Binding an AsnC/Lrp ligand-binding domain with a helical minibinder

A surface that mixes exposed backbone, hydrophobic side chains and charged groups poses a chemical problem: a binder must cover the nonpolar parts while replacing the hydrogen bonds that buried polar groups once made with water. The target here, a transcription regulator AsnC/Lrp ligand binding domain-containing protein, presented such a surface to a 91-residue minibinder. All structures and effects on binding described here came from computation, and none was measured.

Target sequence: MITAFVLIKTDASRIPETAEEISAIEGISEVYSVTGEWDLIAVARVAQHEDLADVIADKLSKVPAVVHTTTHIAFRAYSQHDLDAAFALGFEE

Starting binder: SREEIERLLNRAFDAALGVYGGRLERIDELVRALERLVELARRMSEDAYRAARTALETAREARRNGASPALVKRVIDNIEDAIDEVEEALQ

Predicted complex (target, then binder):
Amino acid sequence: MITAFVLIKTDASRIPETAEEISAIEGISEVYSVTGEWDLIAVARVAQHEDLADVIADKLSKVPAVVHTTTHIAFRAYSQHDLDAAFALGFEE
Amino acid sequence: SREEIERLLNRAFDAALGVYGGRLERIDELVRALERLVELARRMSEDAYRAARTALETAREARRNGASPALVKRVIDNIEDAIDEVEEALQ
């Protein structure tokens, strides 16, 4: 499984609608409205490398309110079982 | 360094996505990232080096002859192969 984080600038007046539209794209697992320089962060999770170009360039980037994107591929996850356990114990309820 | 090669892989991948999506001005950025990547991949593994070199040659062809979607998608596939080989070399 391949994971990528897409940082997105949108038309500020359309953030909720844009996030909803992006979240409906097959291959997008989550969309977050965030503070800071960017408006949204989308998490793409796909089984095959060639699917990332289809999801990001062919679909996500063509959403009308999307002004600019930058993609970061996740090269290493901290152990997913250990991360799940640490998140449950370490920094949330 | 490990961080430098991962940064170059990400830069090449992001630039290739931009070119694939129609931002053809990013083709020079893509080629430059791949040139640097080939230099670093040579120290990592033979398979990473070959994948990076193939990506570079395909990207140079796209710059010379036109960045058709099919050609740029081949660059993306080769970059993804290089990612796999680098990840394998790093464990």
């Amino acid at each position: 499984m391949i994971t990528a984080f897409v940082l997105i600038k949108t038309d500020a007046s359309r953030i909720p609608e844009t996030a909803e539209e992006i979240s409906a794209i097959e291959g997008i697992s989550e969309v977050y409205s965030v503070t800071g320089e960017w408006d949204l962060i989308a998490v793409a999770r796909v089984a095959q490398h060639e699917d990332l170009a289809d999801v990001i360039a062919d679909k996500l980037s063509k959403v009308p309110a999307v002004v600019h994107t930058t993609t970061h591929i996740a090269f290493r996850a901290y152990s997913q079982h250990d991360l799940d356990a640490a998140f449950a114990l370490g920094f949330e309820e | 360094s490990r961080e430098e090669i991962e940064r170059l892989l990400n830069r090449a991948f992001d630039a290739a996505l931009g070119v694939y999506g129609g931002r053809l001005e990013r083709i020079d950025e893509l080629v430059r990232a791949l040139e640097r990547l080939v230099e670093l991949a040579r120290r990592m593994s033979e398979d990473a080096y070959r994948a990076a070199r193939t990506a570079l040659e395909t990207a140079r062809e796209a710059r010379r002859n036109g960045a058709s979607p099919a050609l740029v998608k081949r660059v993306i596939d080769n970059i993804e192969d290089a990612i796999d080989e680098v990840e394998e070399a790093l464990q």

The binder's first helix lay across the target strand bearing T70 to I73, reaching loop residues F75 and R76 at one end and the target helix bearing A53 to D58 at the other. Its fourth helix met target H49, E50, A53, D54 and F75. Each mutant was compared with the parent sequence, meaning the best design up to that point. All mutations were in the binder.

1. With N10W and Y20M, predicted affinity fell sharply. In the parent's first helix, N10 hydrogen-bonded to target H72 and the backbone of T71 and I73, while Y20 lay against target A57 and bonded to D58. Tryptophan lacks asparagine's compact pairing of donor and acceptor, and methionine has no hydroxyl. Either loss could have mattered, but the mutant could not be placed reliably on the target.

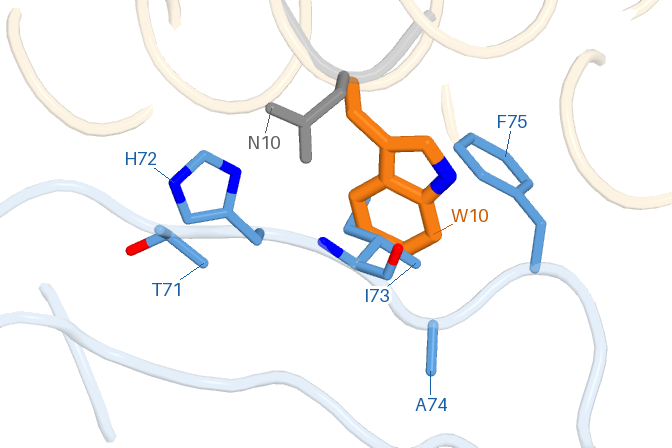
N10W is overlaid on the parent's pose, with the old side chain gray, the new one orange and target T71 to F75 blue. Throughout, dashed lines are the polar contacts of just the one model drawn; a bond that most other predictions lack is treated as absent in the text.

2. F13S with D14E caused a large fall in predicted affinity and left the binding mode uncertain. Binder F13 had covered target L52, T71 and I73, and its neighbor D14 had bonded to the target backbone at T71. Serine was probably too small and polar for that patch, although the longer glutamate may also have disturbed the hydrogen bond.

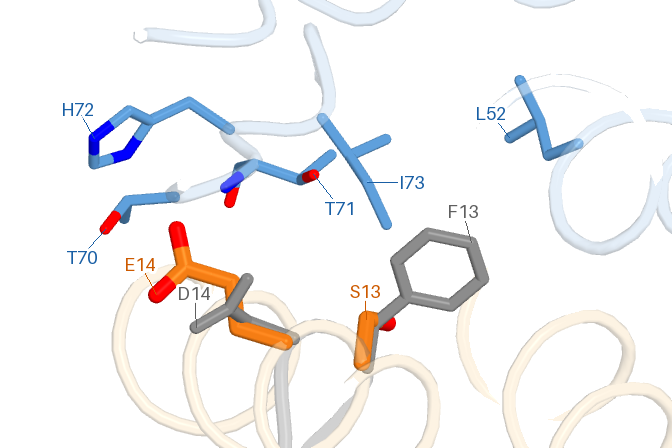
F13S and D14E are superimposed on the parent's pose beside target L52 and T70 to I73.

3. Predicted affinity fell with L9N and E80Y. Binder L9 had rested on target F75, while E80, in the fourth helix, had touched target H49 and bonded to the backbone of E50. A polar amide is plausibly a poorer partner for an aromatic ring than leucine, but no dependable complex emerged, and the two effects could not be separated.

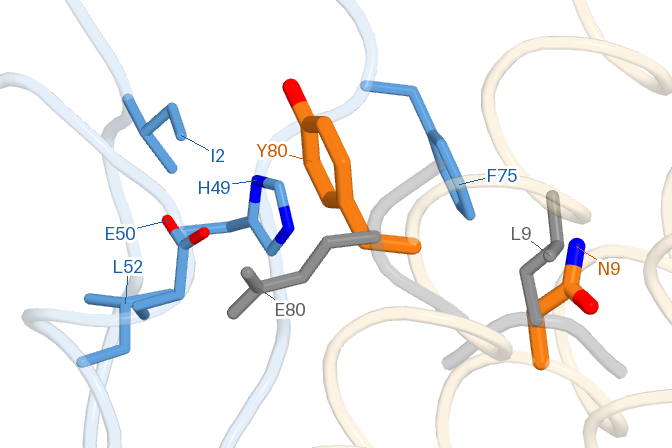
L9N and E80Y are shown with target I2, H49, E50, L52 and F75.

4. S68D and A89E left predicted affinity essentially unchanged. Binder position 68, in a loop, and position 89, in the fourth helix, made no persistent contact with the target before or after mutation. The added carboxylates presumably remained in water.

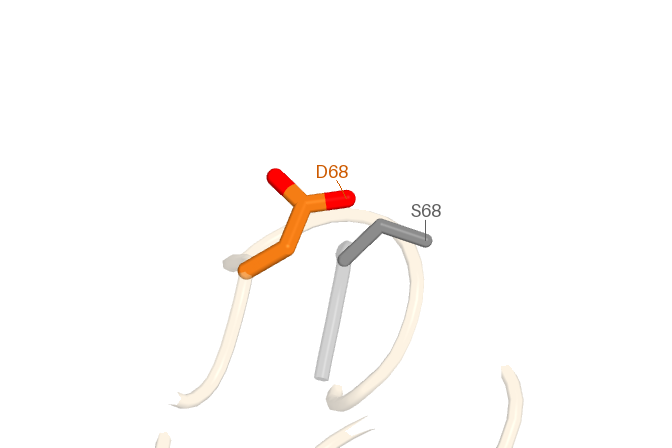
S68D is shown with no target residue near enough to draw.

5. The mutant carrying L17M and D84T held level in predicted affinity. In the first helix, L17 had contacted target A53, I56 and T71, whereas methionine met I56 and A57. Binder D84 had hydrogen-bonded to target H49, which threonine only grazed, and binder K73 gained contact with target A53. The rearranged packing apparently sufficed, and the bond to H49 seemed dispensable. The parent sequence was retained.

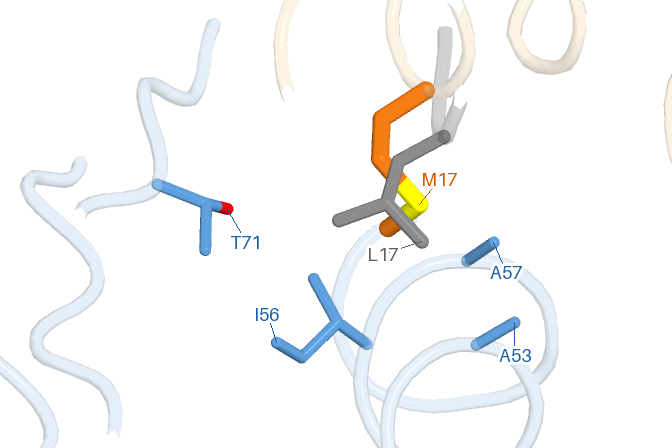
L17M appears among target A53, I56, A57 and T71.

6. L17P and D84A sent predicted affinity down steeply. No trustworthy pose remained to replace the parent's, where L17 met target A53, I56 and T71 and D84 bonded to target H49. Since mutant 5 had tolerated losing that bond, proline was the likelier cause: it lacks a backbone amide hydrogen and tends to distort a helix.

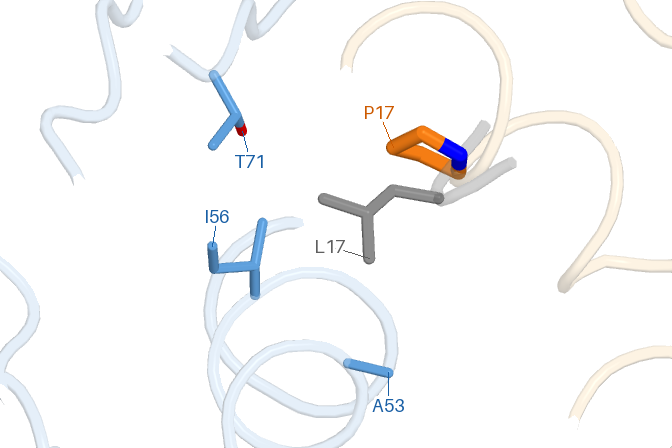
L17P is laid onto the parent's pose near target A53, I56 and T71.

7. A large fall in predicted affinity followed L9Y and F13N, and the mutant's position on the target was unresolved. Asparagine put a polar group where binder F13 had covered target L52 and I73, echoing the serine in mutant 2. Tyrosine may also have been too bulky for the place that binder L9 occupied beside target F75.

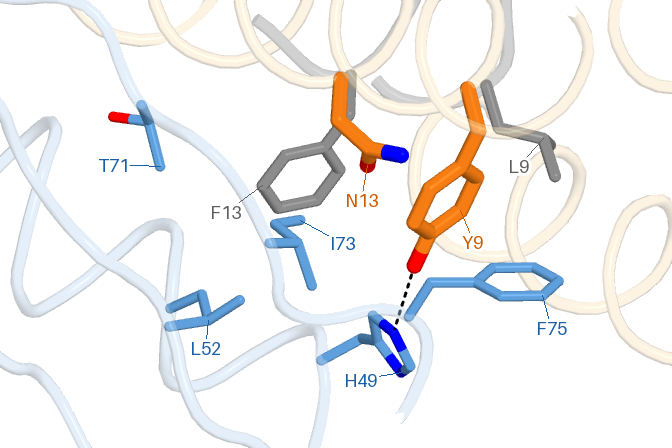
L9Y and F13N are drawn with target H49, L52, T71, I73 and F75.

8. E80R with L90E made no appreciable difference to predicted affinity. Binder R80 kept a hydrogen bond to the backbone of target E50, added one to that of Q48, and leaned on I2 instead of H49. Near the binder's C terminus, E90 formed a salt bridge with target R76, which leucine had only brushed. Binder N10 and I83 gained contact with target I73, while D84 lost its bond to target H49. The cost of desolvating and ordering long charged side chains may have offset the gains. Neither mutation was kept.

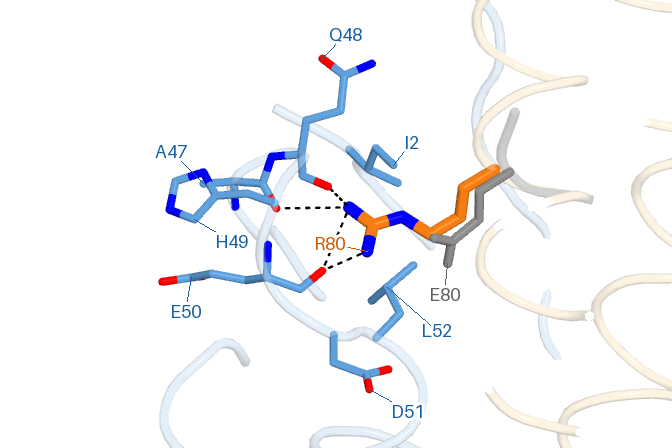
E80R is shown beside target I2 and A47 to L52.

9. With L9A and F13E, predicted affinity dropped heavily, and no credible complex was obtained. Alanine shortened the side chain that had reached target F75, while glutamate brought a charge to the position facing target L52 and I73. Burying an unpaired carboxylate is costly, so both mutations plausibly weakened the first helix's hydrophobic face.

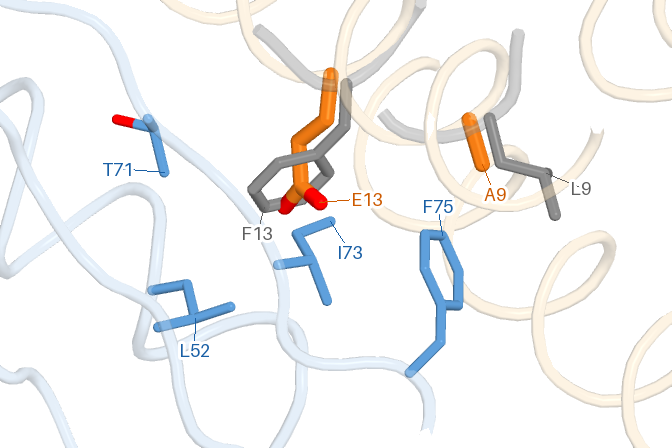
L9A and F13E are overlaid on the parent's pose with target L52, T71, I73 and F75.

10. Predicted affinity rose with F13L and D77A. Leucine preserved the hydrophobic contacts with target L52 and I73, though not the one with T71. In the fourth helix, alanine made no lasting contact but removed a negative charge close to target E50. Binder N10 also gained contact with target I73, and binder E80 with target I2 and L52. Relief of repulsion, a better fit at position 13, or both could explain the rise. This mutant became the parent sequence.

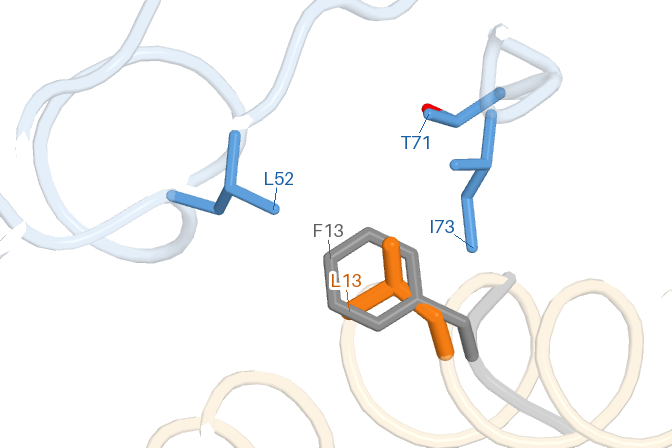
F13L is shown against target L52, T71 and I73.

11. E6D and R23M lowered predicted affinity greatly relative to the new parent. There, binder E6 lay against target F75, and binder loop residue R23 hydrogen-bonded to target H68. Aspartate has less reach than glutamate, and methionine lacks arginine's donors, so both contacts may have suffered. The modelled complex was too uncertain to confirm this.

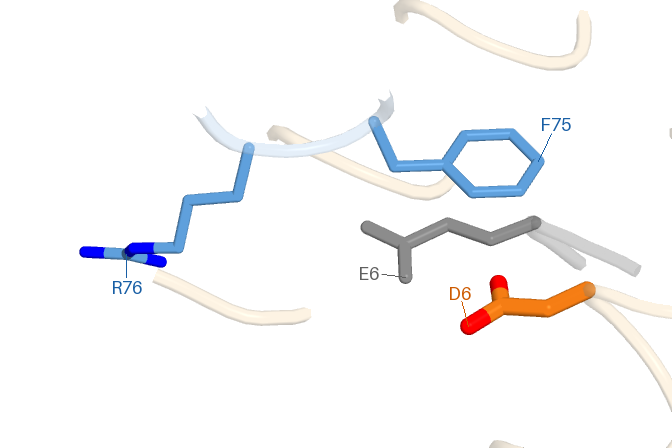
E6D appears beside target F75 and R76.

12. For R2Q with Y20R, the fall in predicted affinity was large. Glutamine removed a like charge near target R76, but also the contact with it. Binder R20 stayed against target A53 and A57 and replaced tyrosine's hydrogen bond to D58 with salt bridges to D54 and D58. Although binder L17 gained target A53, the fourth helix lost contacts: K73 with target D54, I76 with target A53, and E80 with target L52. Arginine may have competed with K73 for D54, forming one ion pair at another's expense.

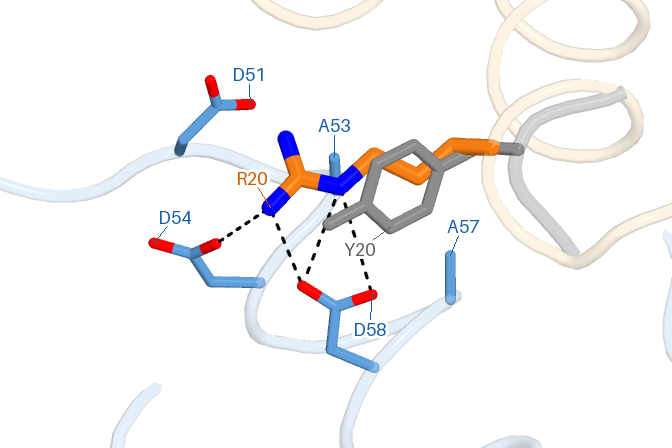
Y20R is drawn with target D51, A53, D54, A57 and D58.

13. D14I and K73I produced a steep fall in predicted affinity, with no well-defined binding mode. Binder D14 had bonded to the backbone of target T71, while binder K73 had lain along target D51 and A53 and paired with D54. An isoleucine side chain can supply neither polar interaction, so hydrophobic bulk was probably a poor substitute at one or both positions.

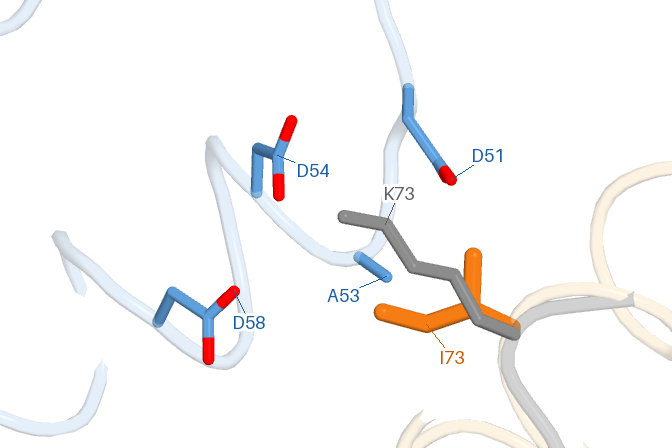
K73I is superimposed on the parent's pose near target D51, A53, D54 and D58.

14. Predicted affinity fell far below the parent's with E6R and L9I. Both new side chains still touched target F75, but binder R6 placed a positive charge near target R76. Binder R2 was no longer close to that charge, and N10 lost its packing against target I73. The new repulsion may have contributed, as may isoleucine's beta branching, which suits a helix less well than leucine's shape does.

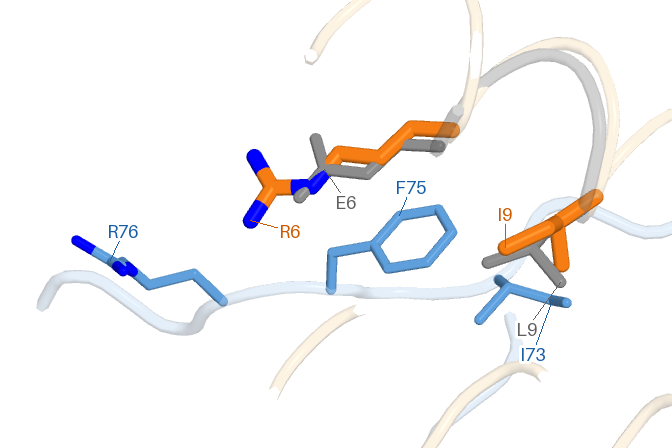
E6R and L9I are shown with target I73, F75 and R76.

15. E80G and A82L raised predicted affinity sharply. In the parent, E80 had contacted target I2 and L52 and bonded to the L52 backbone, but it also sat near the like charge of D51. Glycine only skimmed target H49, and position 82 had no stable target contact as either residue. Binder L17, K73 and I76 gained contacts with target A53, E50 and H49, respectively. Meanwhile, N10 lost its packing against target I73, L17 left target I56, and Y20 lost its bond to target D58. Removing the glutamate may have eased repulsion and let the fourth helix settle, though L82 could have helped within the binder. Both mutations entered the parent sequence.

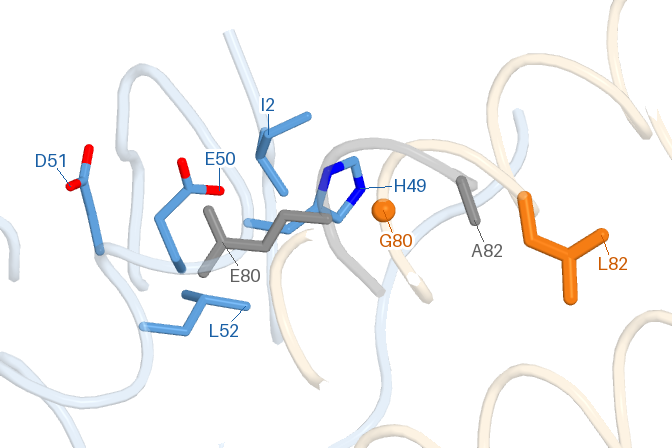
E80G and A82L are drawn with target I2 and H49 to L52.

16. N10W with K73R brought a fall in predicted affinity. Tryptophan kept the contact with target H72 and a bond to the T71 backbone, and added a bond to T70, but lost the one to the I73 backbone. Binder R73 retained the salt bridge to target D54, adding one to D51 and a bond to the E50 backbone. Binder D14 and I83 gained contacts with target T70 and I73, respectively, while R2 and E6 disengaged from target R76. Both mutants containing N10W fared worse, which suggested a preference for asparagine, although neither isolated it. The parent sequence stood.

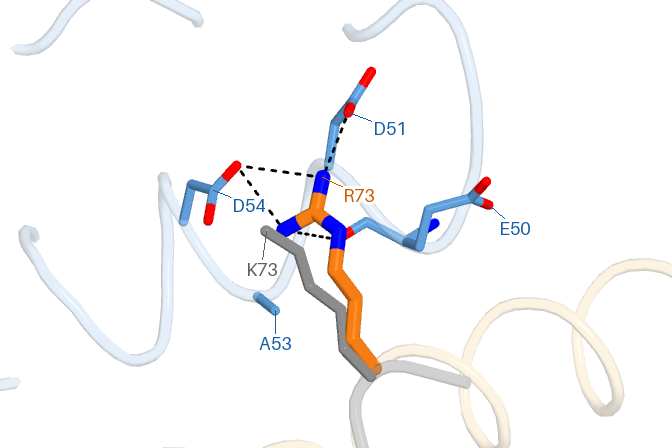
K73R appears among target E50, D51, A53 and D54.

The best design overall was mutant 15, which carried F13L, D77A, E80G and A82L. Its predicted affinity was far above that of the start, and its interface was modelled with confidence.

Final binder: SREEIERLLNRALDAALGVYGGRLERIDELVRALERLVELARRMSEDAYRAARTALETAREARRNGASPALVKRVIANIGDLIDEVEEALQ

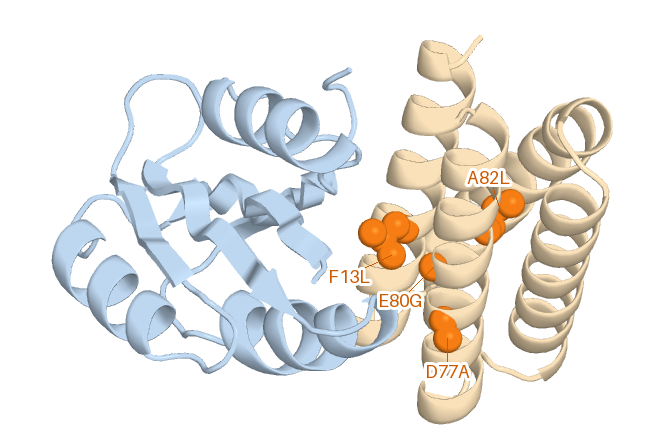
The whole final complex is shown with the target pale blue, the binder pale orange and the side chains that differ from the start as orange spheres.

The predictions favored a first helix that combined hydrophobic packing with compact polar side chains. Binder L9 met target F75, L13 met target I73, L17 covered target L52, A53 and T71, and Y20 lay over target A53 and A57. Among these, binder N10 and D14 hydrogen-bonded to the backbone of the target strand, while E6 touched target F75 and paired with R76. On the fourth helix, the favored pattern was a positive K73 opposite target D54, nonpolar I76 and I83 against target H49 and F75, respectively, and small, uncharged residues at 77 and 80 near the target's acidic E50 and D51.

Because mutations came in pairs, these preferences remained inferences. The predictions argued against polar or charged residues at binder position 13, proline at 17, tryptophan at 10, a positive charge at 6, acids at 77 and 80, and the tested replacements of L9, D14 and Y20. They favored hydrophobic coverage, preserved backbone hydrogen bonds and less charge repulsion over simply adding salt bridges.